# Nanobody substitutions against a D-aminoacyl-tRNA deacylase

Target, D-aminoacyl-tRNA deacylase from Sulfolobaceae: MDIKLVYSTLDPVGVTIKKLGYRFEEINEDVTDFHYENGEAIVIFSRHESKAGIPSLTVHYPGNPSEEIMGGEPKKLGIAYPRLLTSILREIKKIDLNIEKTMEATHHGPTYQNVPVIFVEVGSNETYWTNDTIVKALVDSTIRSIDKVDEIDCEYYISGFGGPHYSRLFTKLADESCIGHVISKHYIDKLDDKVIIQTITNSVNTINKVVIDSLNSKQKERIIASLKKLNNINIEFR

Starting nanobody and first template, numbered sequentially: QVQLQESGGGLVQPGGSLRLSCAASGTISGSSAMGWYRQAPGKERELVASIYGSGLTKYAESVEGRFTISRDNVKNTLYLQMNSLKPEDTAMYYCRDRVSRSWGQGTQVTVSS

All structures and outcomes here are computed predictions, untested by experiment.

## 1. S32F+L56H+Y59H

In CDR1, S32 grazes target V204 and N205. In CDR2, L56 rests against target I79 and N202, and the Y59 backbone hydrogen-bonds to target N114.

The prediction for this mutant: binding is sharply down. No reliable pose emerges, so the cause is unclear, though polar histidine may suit target I79 less than leucine does.

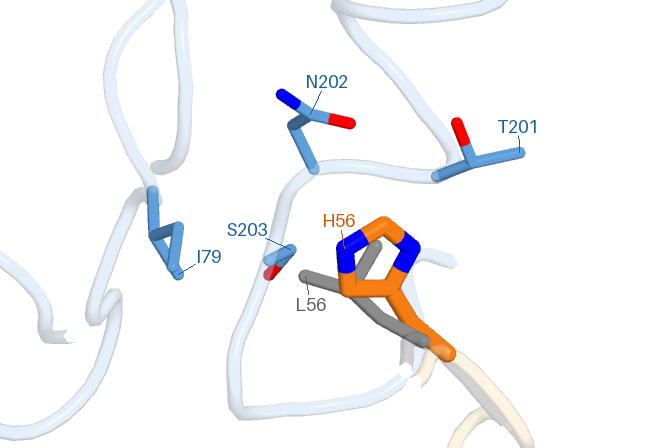
L56H overlaid on the template pose near target I79 and N202, with the old side chain gray, the new one orange and target residues blue. The close-ups each come from a single predicted structure, whose polar contacts are dashed; the text counts only contacts that most of the models share.

## 2. G53H+R98N+R101M

The G53 backbone (CDR2) hydrogen-bonds to target V204 and T206. In CDR3, R98 lies against target M1 and E40, pairing backbones with the former and salt-bridging the latter, while R101 brushes M1.

With these substitutions, the binder is expected to bind far less tightly. Its placement is uncertain; histidine may crowd the close backbone approach that glycine allows.

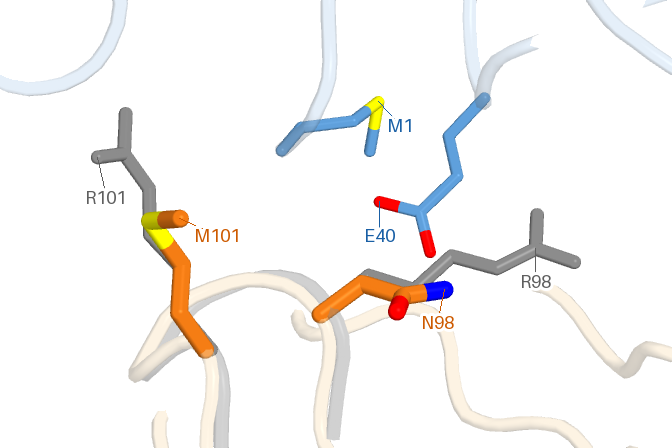
R98N and R101M overlaid on the template pose, with target M1 and E40.

## 3. V99T

V99, in CDR3, only skims target M1.

Predicted affinity increases relative to the template, and V99T is carried forward. T99 lightly touches target M1 and D150, and binder Y52 gains packing against target P116. A hydroxyl may suit this polar edge, but such faint contacts do not clearly explain the gain.

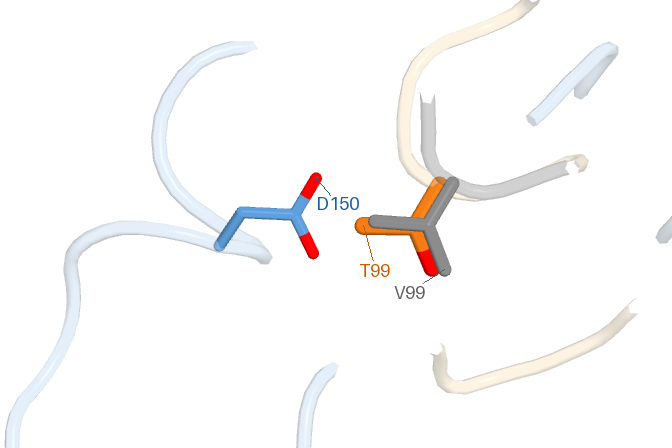
V99T beside target D150.

## 4. Y52M+R96K+T99H

Y52 (CDR2) covers target P116 and V204 and hydrogen-bonds to the N114 backbone. R96 (CDR3) leans on target E40 in a salt bridge, and T99 grazes target M1 and D150.

Here the combination greatly lowers predicted binding, leaving no dependable pose. Losing the aromatic ring or changing the salt bridge's geometry could each contribute.

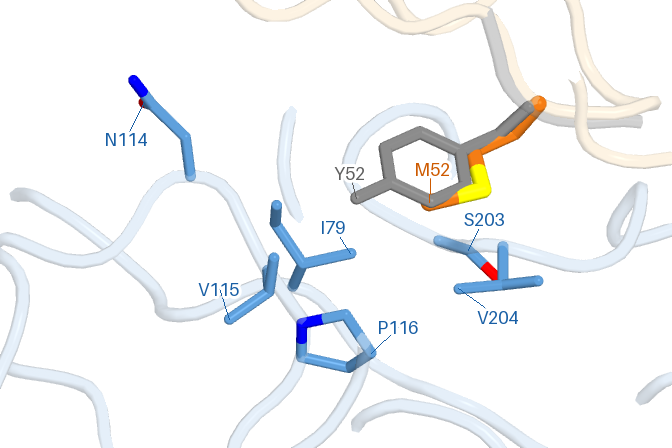
Y52M overlaid on the template pose, with target N114, P116 and V204.

## 5. S32D+S54T+L56V

S32 brushes target M1, V204 and N205. S54 (CDR2) hydrogen-bonds to the target backbone at S203 and V204, and L56 meets target I79 and N202.

The computed call: binding is far down. No convincing complex forms in the model. Threonine and valine both branch near the main chain and may distort CDR2.

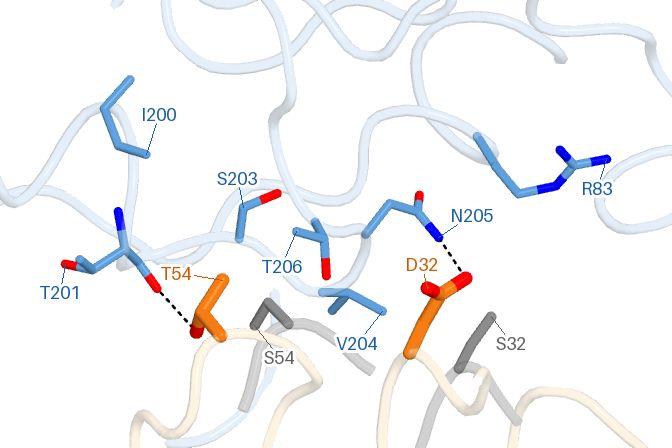
S54T and S32D near target S203, V204 and N205.

## 6. S32I+Y59G+R98L

S32 sits lightly by target M1, V204 and N205. The Y59 backbone bonds to target N114, and R98 engages target M1 and E40.

This mutant is expected to bind less tightly. I32 packs against target Y81 and V204, G59 keeps the backbone bond, and L98 retains its neighbours without the salt bridge. Binder K58 gains a hydrogen bond to target N202, but Y52 leaves target P116 and G53 loses its bonds to target V204 and T206. These CDR2 losses may outweigh the new packing.

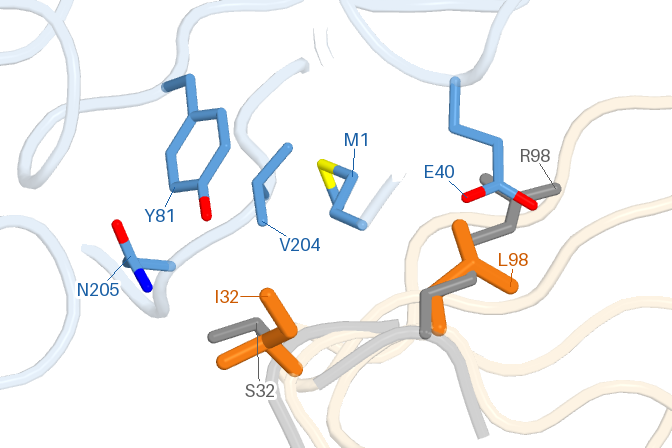
R98L and S32I with target M1, E40, Y81 and V204.

## 7. K58R

K58, in CDR2, lies along target I79 and N114.

Modelled affinity roughly matches that of the template, which stays. Arginine makes the same contacts, suggesting that either long, basic side chain serves.

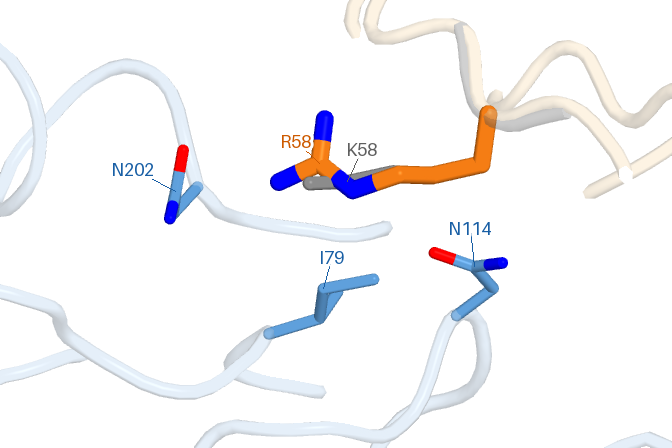
K58R with target I79, N114 and N202.

## 8. G53V+S54H+R96K

G53 and S54 pair with the backbone of target V204, and R96 salt-bridges target E40.

Here the substitutions cut predicted binding severely. The pose is unresolved. Larger side chains at 53 and 54 plausibly obstruct backbone pairing, although R96K may share the blame.

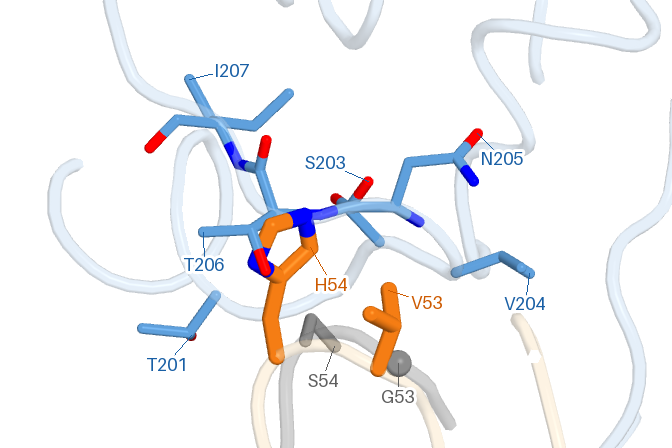
S54H and G53V overlaid on the template pose, with target S203, V204 and T206.

## 9. R98F

R98 contacts target M1 and E40, with a backbone hydrogen bond to M1 and a salt bridge to E40.

The prediction for R98F: binding is about flat, and the template stays. F98 preserves the backbone bond and the packing, so the charge appears dispensable. Binder K58 gains a bond to target N202, while Y52 loses target P116 and G53 loses target T206.

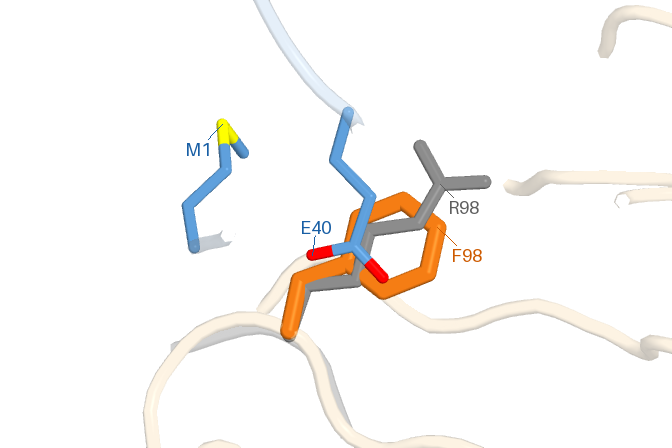
R98F with target M1 and E40.

## 10. A33W+L56F+R96Q

A33 (CDR1) just reaches target M1, L56 rests on target I79 and N202, and R96 pairs with target E40.

With these changes, the binder is expected to bind much less tightly. It cannot be placed reliably. Tryptophan may be too large here, and neutral glutamine cannot form a salt bridge.

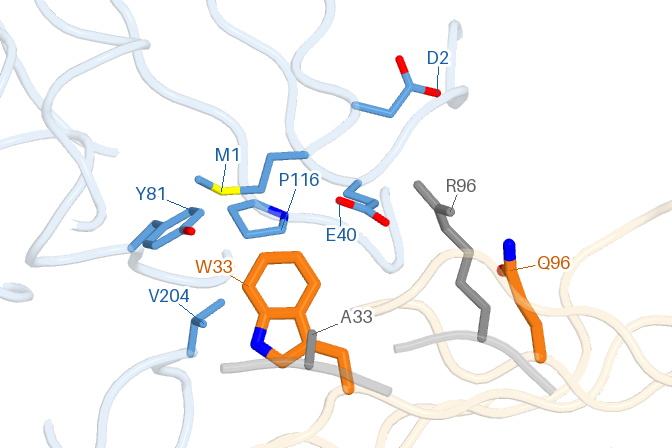
A33W and R96Q near target M1, E40 and V204.

## 11. L56F+Y59H+T99S

L56 contacts target I79 and N202, the Y59 backbone bonds to target N114, and T99 skims target M1 and D150.

Predicted affinity falls far below the template's. Without a trustworthy pose the cause stays open; extra bulk at 56 is one candidate.

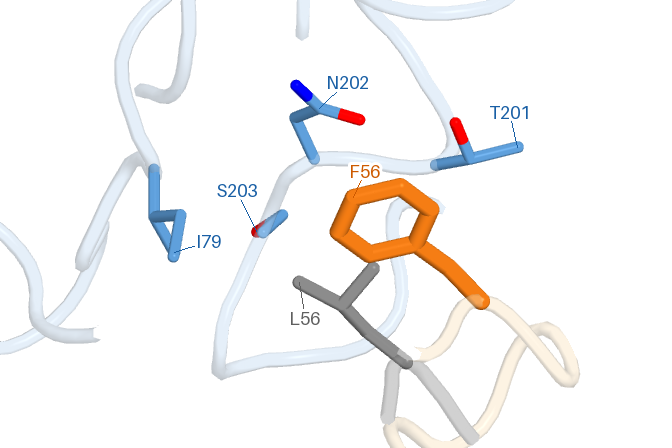
L56F with target I79, T201 and N202.

## 12. A33G+Y52P+G53A

A33 grazes target M1. Y52 engages target N114, P116 and V204, and the G53 backbone bonds to target V204 and T206.

Here the mutant strongly lowers computed binding and has no settled pose. Proline removes the aromatic ring and restricts the backbone, which could disrupt the adjacent pairing, as could losing glycine at 53.

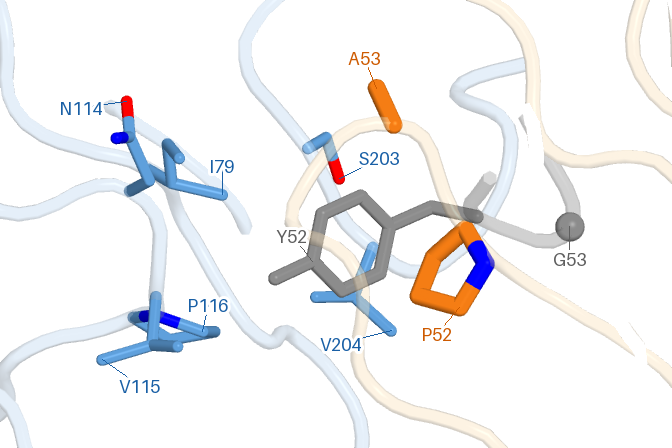
Y52P and G53A with target N114, P116 and V204.

## 13. Y52R

The Y52 ring sits on target P116 and V204, and its hydroxyl bonds to the target N114 backbone.

The modelled call for Y52R: binding is steeply down. No credible pose remains. This single substitution shows that position 52 matters, probably because the nonpolar patch beneath it accommodates a flexible, charged side chain poorly.

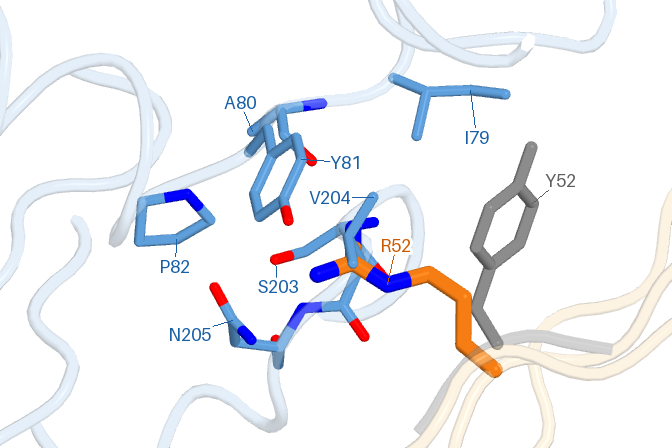
Y52R overlaid on the template pose, with target I79, Y81 and V204.

## 14. A33S+Y52F+R98F

A33 brushes target M1, Y52 contacts target N114, P116 and V204, and R98 engages target M1 and E40.

With A33S+Y52F+R98F, the binder is expected to bind more tightly, and it becomes the template. S33 grazes target M1 and V204. F52 keeps the ring packing without the hydrogen bond, and F98 keeps its packing and backbone bond. Framework Y37 now lies against target E40, where R96 retains only its salt bridge, and G53 loses target T206.

R98F alone is about neutral, so the gain may come from A33S, Y52F or the combination.

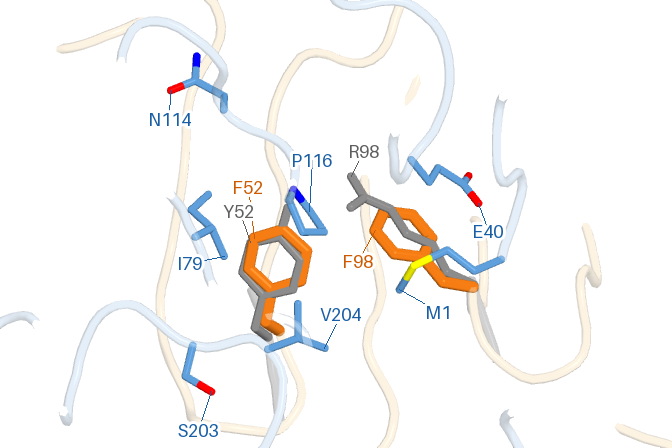
Y52F and R98F with target M1, E40, P116 and V204.

## 15. L56F

L56 still nestles against target I79 and N202.

Predicted affinity decreases relative to the new template. F56 keeps both neighbours and adds target T201, while binder F52 reaches target I79. The added contacts do not explain the loss; the rigid ring may simply fit less well than leucine.

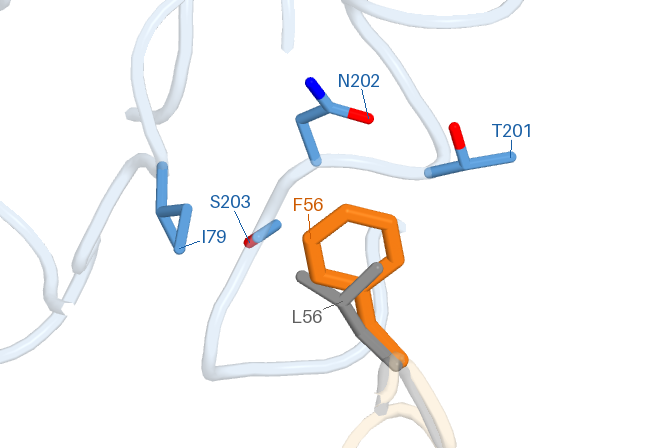
L56F beside target I79, T201 and N202.

## 16. R96Q+F98K+R101W

R96 salt-bridges target E40, F98 lies across target M1 and E40, and R101 skims M1.

Here the substitutions lower predicted binding by a wide margin. Q96 makes no lasting target contact, K98 loses target M1 and its backbone bond, and binder Y37 stops packing against target E40. W101 settles on target M1 and D2, and F52 on target I79, but this apparently cannot offset the losses.

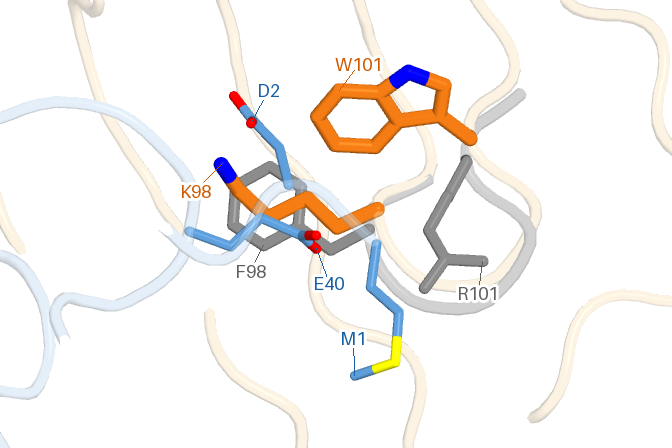
F98K and R101W with target M1, D2 and E40.

## 17. K58R

In the current template, K58 runs along target I79 and N114.

The computed call: binding is essentially flat, so lysine stays. R58 keeps that packing and hydrogen-bonds to target N202, and binder F52 meets target I79. The new bond may merely replace one to water.

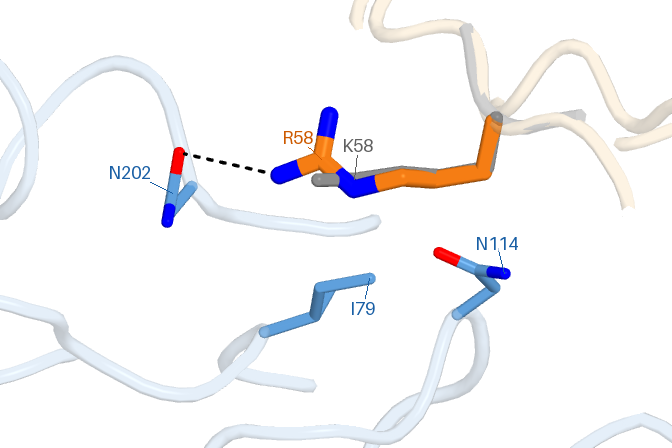
K58R beside target I79, N114 and N202.

## What the target wants

The best design is A33S+Y52F+R98F+V99T, with a confidently modelled interface and much stronger predicted binding than the start.

Final sequence: QVQLQESGGGLVQPGGSLRLSCAASGTISGSSSMGWYRQAPGKERELVASIFGSGLTKYAESVEGRFTISRDNVKNTLYLQMNSLKPEDTAMYYCRDFTSRSWGQGTQVTVSS

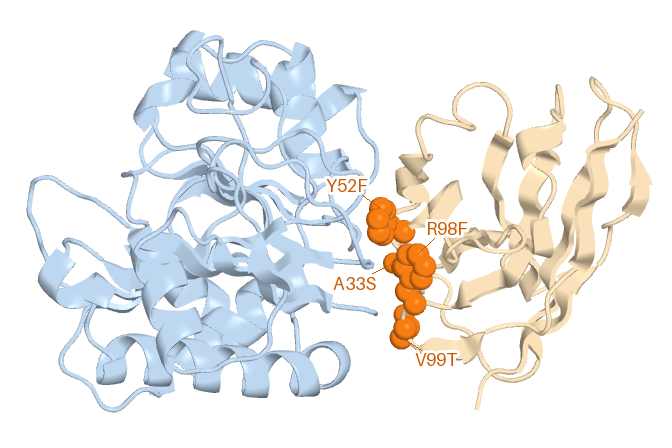
The final complex, with the target pale blue, the binder pale orange and the substituted side chains as orange spheres.

The predictions favor a CDR2 whose G53 and S54 pair with the backbone of target V204. Every mutant enlarging either residue fares badly, though always alongside other substitutions. Position 52 does best with an aromatic ring over target P116 and V204, and needs no hydroxyl. Near target I79, leucine suits 56 and either lysine or arginine suits 58, while 59 reaches target N114 through its backbone.

Around target M1 and E40, the predictions favor keeping the Y37 hydrogen bond and R96 salt bridge to E40, although R96 is never changed alone. Position 98 accepts phenylalanine or arginine, both preserving the packing and the backbone bond to target M1. Threonine is preferred to valine at 99.

They argue against arginine at 52 and phenylalanine at 56 and, less directly, against trading backbone hydrogen bonds or the R96 salt bridge for extra packing at the rim.